The target is a lipoprotein: MKGKILLLLLLMAGCVNATPPSKLNTCAAWMETYQQFHPDDKDTSILLSDFEGELKRLDLFSVDQIENALDLPMMLTAADNSPQTKKDLMYCRGIAQDFVGVSK

The starting binder is a nanobody: QVQLVETGGGLVQPGGSLRLSCAASGFTVDDYFSGWARQVPGKGLEWVSYITTMGITYYQSSVKGRFTISRDNAKSTVYLQMNSLKPEDTAVYYCARIDFDDDSEPFEPPLQYWGQGTQVTVSS

This is the structural model for those sequences.
Amino acid sequence: MKGKILLLLLLMAGCVNATPPSKLNTCAAWMETYQQFHPDDKDTSILLSDFEGELKRLDLFSVDQIENALDLPMMLTAADNSPQTKKDLMYCRGIAQDFVGVSK
Amino acid sequence: QVQLVETGGGLVQPGGSLRLSCAASGFTVDDYFSGWARQVPGKGLEWVSYITTMGITYYQSSVKGRFTISRDNAKSTVYLQMNSLKPEDTAVYYCARIDFDDDSEPFEPPLQYWGQGTQVTVSS
Repeated sequence: MKGKILLLLLLMAGCVNATPPSKLNTCAAWMETYQQFHPDDKDTSILLSDFEGELKRLDLFSVDQIENALDLPMMLTAADNSPQTKKDLMYCRGIAQDFVGVSK
Repeated sequence: QVQLVETGGGLVQPGGSLRLSCAASGFTVDDYFSGWARQVPGKGLEWVSYITTMGITYYQSSVKGRFTISRDNAKSTVYLQMNSLKPEDTAVYYCARIDFDDDSEPFEPPLQYWGQGTQVTVSS
């Protein structure tokens, strides 16, 4: 038996924020595009791996779900360097903090 | 009053060229994402090309290398230059403005403003 609550006593996952799969797919899709257009931003390659890893940990990883997570206009903010680009990036950084190395 | 009016469509032979124009009024074209989409007969609406506020361009893989999006703020116009046209490019082409307002949340779906469309027919 496994569960996120299991670590209340030793059960670490039960105290972490549950990120909806739609947000994981959204950020994975966006970060994939961002990485292509900002290859010198090495921190974001780690971030993409974090989102894909969390999807795999949850047994929810699907290329089709990721590719269909955003309309093309929203994906194109990742190719830009506008105020909206920064909003989208900071949102995904914040989401990743909810599941990467976070103690209860 | 945002208004977009497409012109420049028509009948052209395969391998030919057309330049679509999108006359914009009510806004400064450089301040917004602009794009072209097309309605292919028997298919849904599909995006063809974008130009971002920073001037970065994107093209659907089927048109890359053949189509060029550009804009001219002084003329309030967005262009789509279409070269090496194929029968598969036959569609109604729509100009769009993509509006990410100051109050937008991350990944909030943008408002989209559309023109009336212009027919492009590629046939021998």

The site is mostly helical, with a hydrophobic stretch around target L72, P73 and L76, a loop carrying D80, and an aromatic patch at W30 and Y91. Swapped positions are the binder's, numbered sequentially rather than by antibody convention, and the residues they touch are the target's. All structures and outcomes here are computed, and none has been checked experimentally.

We begin with I to N at position 56 and Y to M at 58, in CDR2. I56 rests on A79, and Y58 on L72 and L76. The predicted verdict is improved binding, so this becomes the baseline. Both new residues reach F37, and N56 hydrogen-bonds to the A79 backbone. Either gain could explain it.

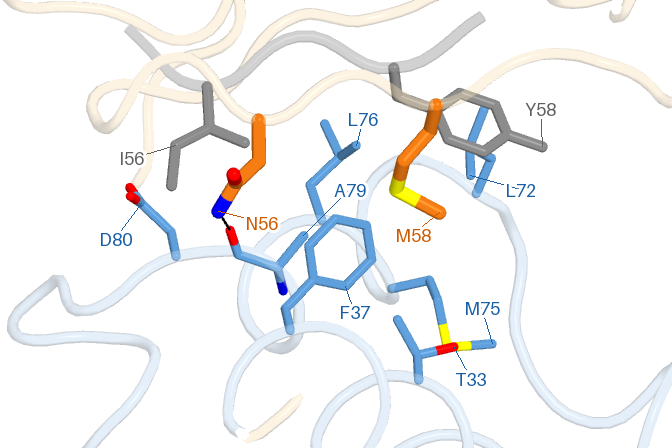
The swaps at 56 and 58, with old side chains gray, new ones orange, and target residues, including F37 and A79, blue. These views use one predicted model apiece and draw its polar contacts as dashes; the description keeps to bonds found in a majority of the models.

Next come M to Y at position 58 and S to E at 104. M58 touches F37 and L76, while S104, in CDR3, bonds to K87 through its backbone. The pair likely disfavors complex formation strongly. No reliable pose emerges, so contacts cannot tell us why.

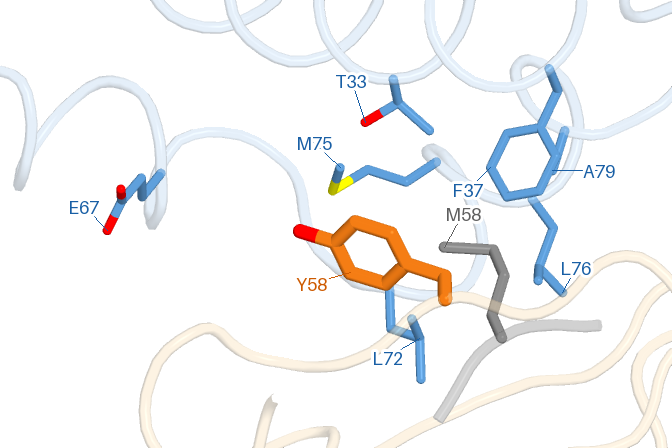
M to Y at 58, with target F37 and L76.

We try Y to R at position 50, which covers L72 and L76, and F to S at 107, which nestles among W30, Y91 and their neighbors. Interaction is predicted to be heavily disfavored. The binder cannot be placed with confidence, plausibly because two hydrophobic patches lose their aromatic partners.

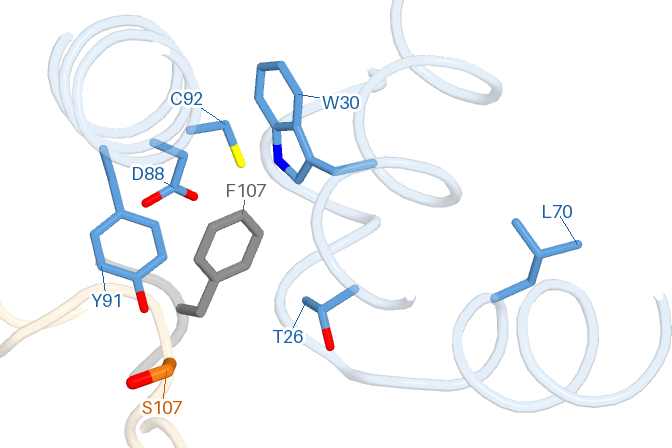
F to S at 107, with target W30 and Y91.

This round makes N to D at position 56, the contact to F37 and A79, and D to G at 102, whose backbone bonds to K87. The variant should bind less avidly than the baseline. G102 keeps its bond, but D56 only grazes A79, probably because a carboxylate cannot donate the amide's hydrogen bond.

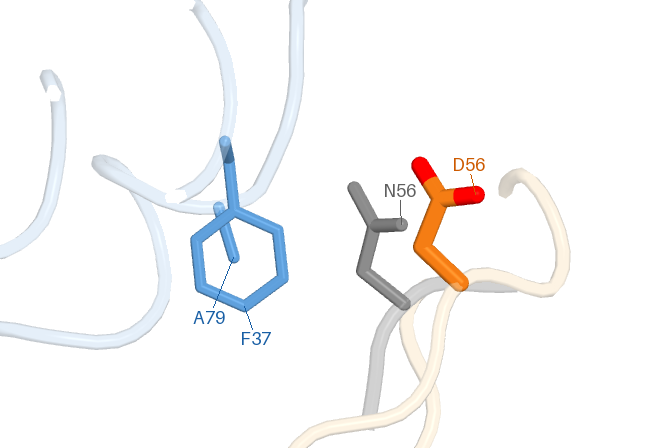
N to D at 56, with target F37 and A79.

Now take T to E at position 53 and M to D at 54. Both old residues hydrogen-bond to D80, and M54 also leans on N81. The computed verdict is weaker binding. The pose shifts and neither acid keeps a steady contact, which suggests repulsion from D80.

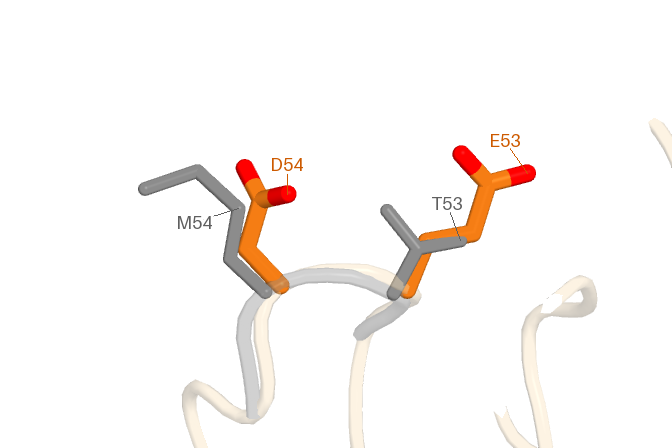
The swaps at 53 and 54, with the old binder laid onto the new pose.

Then come M to L at position 58, against F37 and L76, and F to Y at 100, against T77 and Q84. These likely favor complex formation, and both join the baseline. L58 lies on F37 and A79, Y100 adds a hydrogen bond to the P73 backbone, and binder T52 gains one to the A79 backbone. Either swap might seat its loop better.

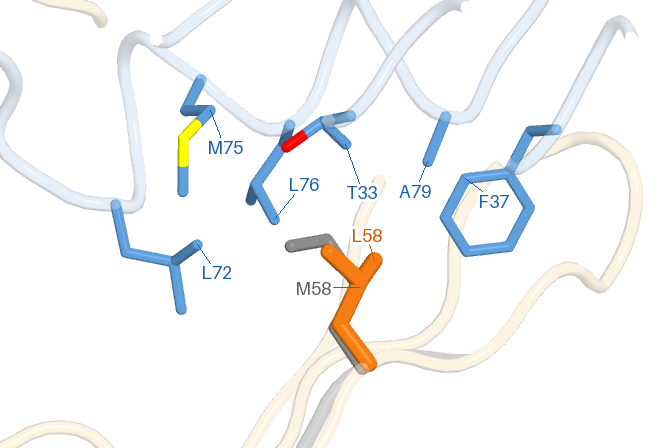
M to L at 58, with target F37, L76 and A79.

N to V at position 56 and L to M at 58 alter two residues that share F37 and A79. Interaction is expected to be strongly disfavored. V56 still meets F37, but M58 makes only glancing contact. Neither V56 nor binder T52 bonds to A79, a probable part of the cost.

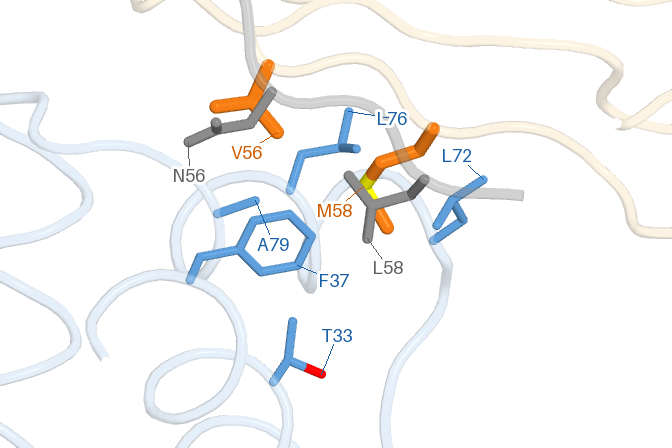
The swaps at 56 and 58, with target F37 and A79.

In CDR3 we try E to K at position 108, which grazes M74, and P to D at 110, which sits on P73. This binder should hold less avidly than the baseline. Neither replacement finds a lasting partner, and binder S104 and P106 lose contacts with K87. Perhaps the proline helps shape the loop.

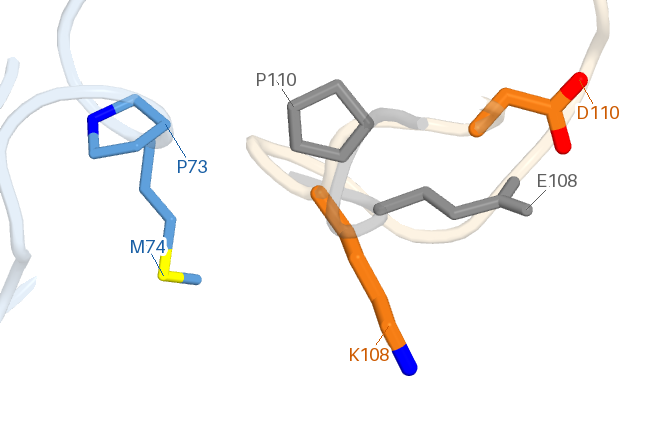
The swaps at 108 and 110, with target P73 and M74.

Two contacts to D80 change with T to N at position 53 and M to Y at 54. The modelled verdict is worse binding. Y54 keeps methionine's contacts, but N53 bonds to D80 only through its backbone, and binder T52 loses its A79 bond. The threonine hydroxyl may be missed.

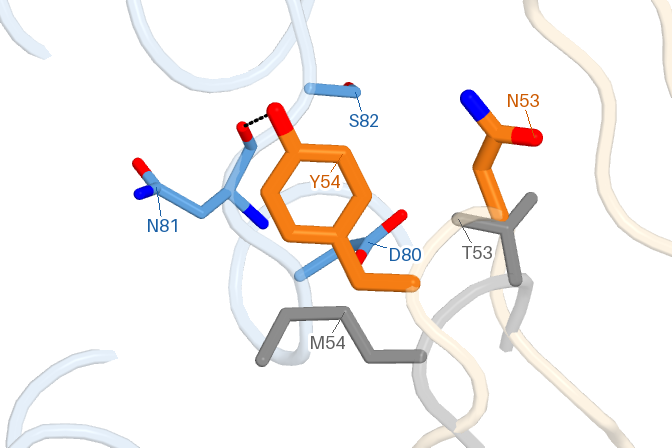
The swaps at 53 and 54, with target D80 and N81.

Next are M to S at position 54, lying on D80 and N81, and Y to I at 100, which touches P73, T77 and Q84. Together they likely disfavor the complex by a wide margin. S54 bonds to D80 but gives up the packing, while I100 packs without bonding to P73. Lost bulk at either position may matter.

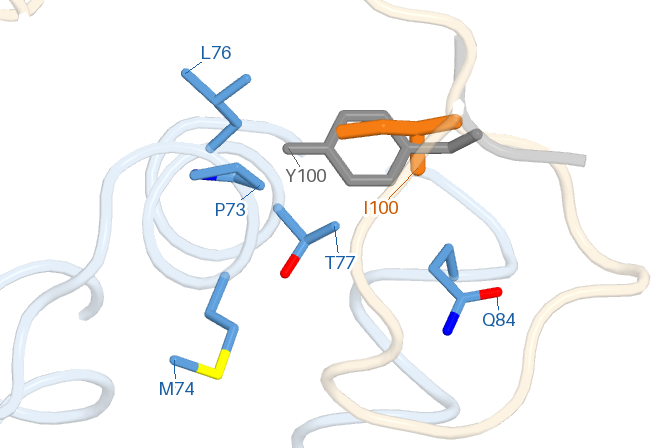
Y to I at 100, with target P73, T77 and Q84.

Another round pairs T to K at position 53, bonded to D80, with I to V at 98, resting on P73 and L76. Interaction is predicted to be disfavored. Despite its complementary charge, K53 hardly engages D80, and V98 keeps only L76. Lysine may be too long and valine too short.

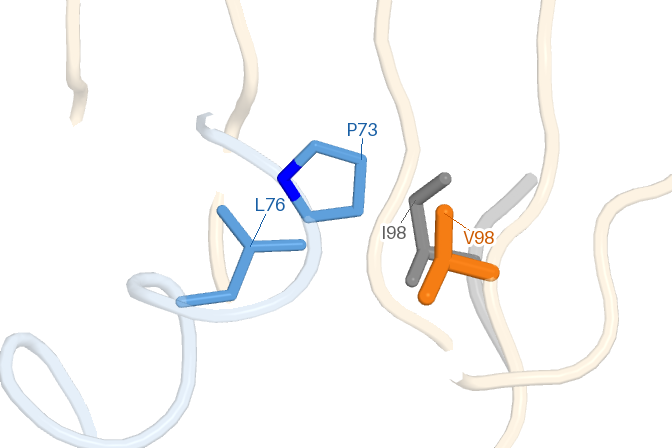
I to V at 98, with target P73 and L76.

Y to Q at position 100 and P to H at 110 replace two partners of P73. The result should bind far less avidly than the baseline. Q100 bonds to D80 and S82 instead, H110 has no stable contact, and binder E105 and F107 lose backbone bonds, suggesting that CDR3 is unseated.

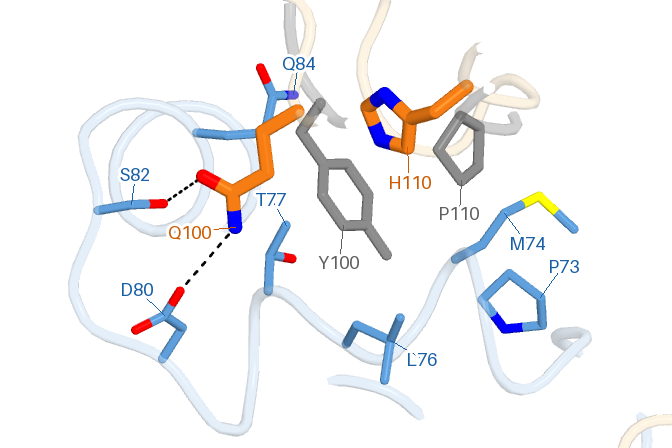
The swaps at 100 and 110, with target P73, D80 and S82.

Now we make T to R at position 53 and N to I at 56, where the old residues hydrogen-bond to D80 and A79 respectively. The predicted verdict is much weaker binding. R53 forms a salt bridge with D80 and I56 touches F37, but this apparently cannot repay the hydrogen bonds lost from binder positions 52, 54 and 56.

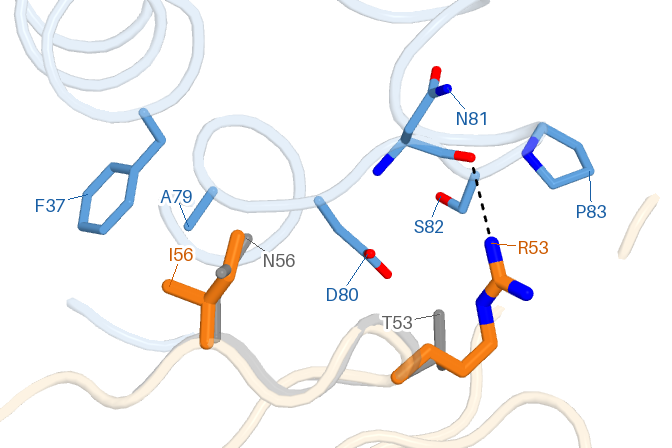
The swaps at 53 and 56 near target F37 and D80, with the old binder laid onto the new pose.

M to E at position 54, on D80 and N81, comes with N to F at 56, on F37 and A79. This likely disfavors complex formation. E54 keeps its contacts but puts a negative charge beside D80, and F56 merely brushes the surface. Repulsion and lost bonding to A79 are both plausible causes.

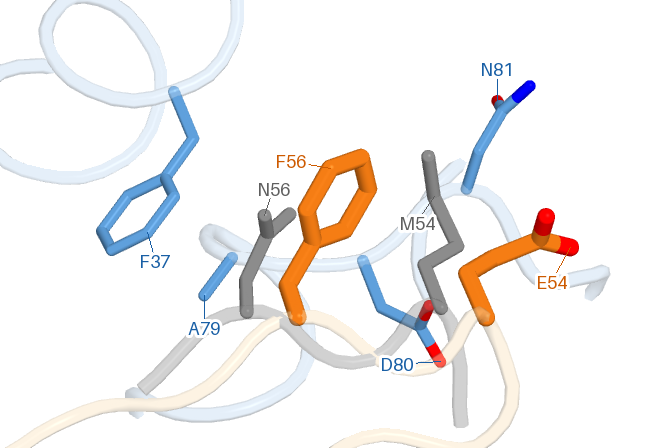
The swaps at 54 and 56, with target A79 and D80.

Then we have F to T at position 33, in CDR1, and D to S at 101. F33 lies across L76, T77 and D80, while D101 skims Q84 and K87. This binder should hold far more avidly, and it becomes the baseline. Binder T33 hydrogen-bonds to D80 and binder T53 engages D80 more fully, although Y100 loses its bond to target P73. S101 stays peripheral. A small hydroxyl probably suits D80 better than a ring, but removing the charge at 101 may also contribute.

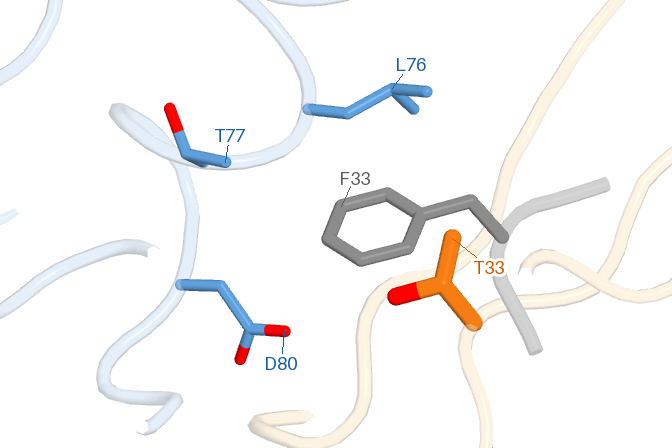
F to T at 33, with target L76, T77 and D80.

We try Y to T at position 100, packed against T77 and Q84, and E to N at 108, now grazing Q84. Interaction is expected to be sharply disfavored. N108 remains marginal, while T100 trades its packing for backbone bonds to S82 and Q84, and binder T53 loses some hold on D80. The ring seems to help position the binder.

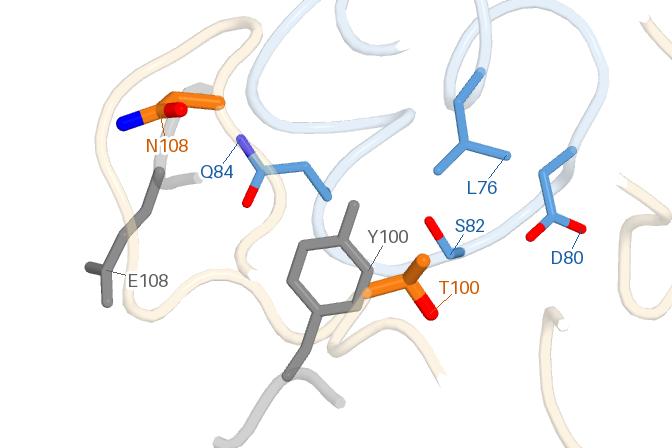
The swaps at 100 and 108 near target S82 and Q84, with the old binder laid onto the new pose.

Next come S to H at position 104, hydrogen-bonded to Q84 and K87, and F to W at 107, in the aromatic patch. These likely disfavor the complex greatly. W107 keeps the packing and adds C27, but H104 simply rests on Q84. Losing serine's bonds may be responsible, or the larger indole may displace the loop.

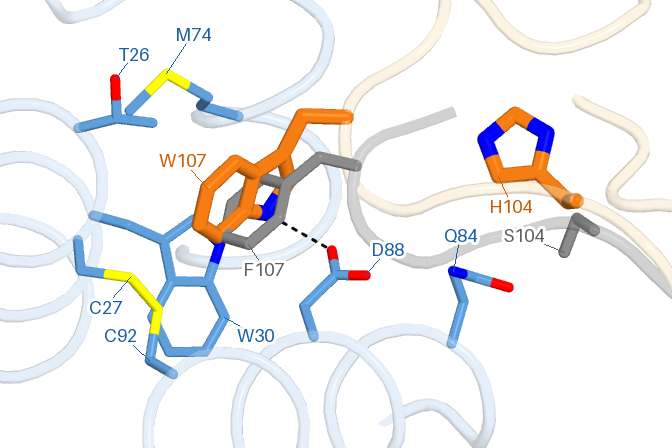
The swaps at 104 and 107, with target W30, Q84 and D88.

Starting from those same baseline contacts, we make S to Y at position 104 and F to L at 107. The variant should bind much less avidly. Y104 bonds to D88 instead of Q84 and K87, and L107 misses M74 and C92. Binder T33 also loses its D80 bond, so a poorer fit here may spread across the interface.

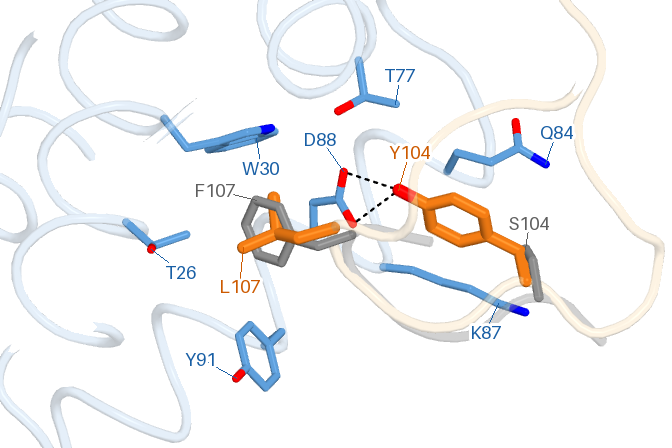
The swaps at 104 and 107, with target K87, D88 and Y91.

The best design carries T33, N56, L58, Y100 and S101, and is predicted to bind far better than the start: QVQLVETGGGLVQPGGSLRLSCAASGFTVDDYTSGWARQVPGKGLEWVSYITTMGNTLYQSSVKGRFTISRDNAKSTVYLQMNSLKPEDTAVYYCARIDYSDDSEPFEPPLQYWGQGTQVTVSS

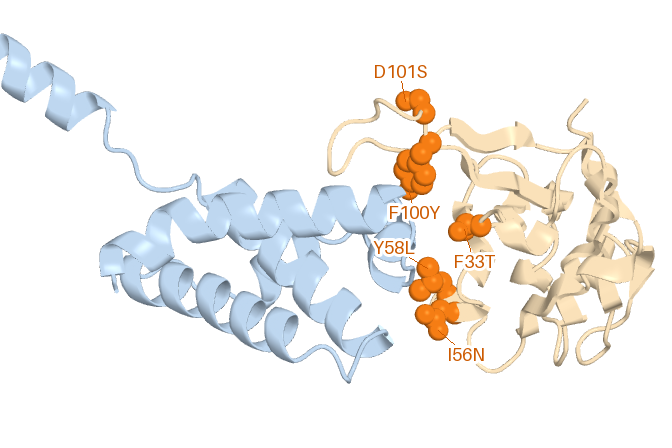
The final complex, with the target pale blue, the binder pale orange and changed side chains as orange spheres.

Because the swaps come in pairs, individual preferences are inferences. The predictions favor small hydroxyls around target D80, from binder T33, T52 and T53, with M54 packed alongside. They favor an amide at 56 to bond to the A79 backbone, and hydrophobic cover from W47, Y50, L58, I98 and P110 over the target's stretch from L72 to L76. In CDR3 they favor an aromatic ring at 100, a small serine at 104 for Q84 and K87, and phenylalanine at 107 against W30 and Y91. They argue against acids near D80, long basic residues at 53, hydrophobic residues at 56, bulk at 104, and giving up the proline at 110.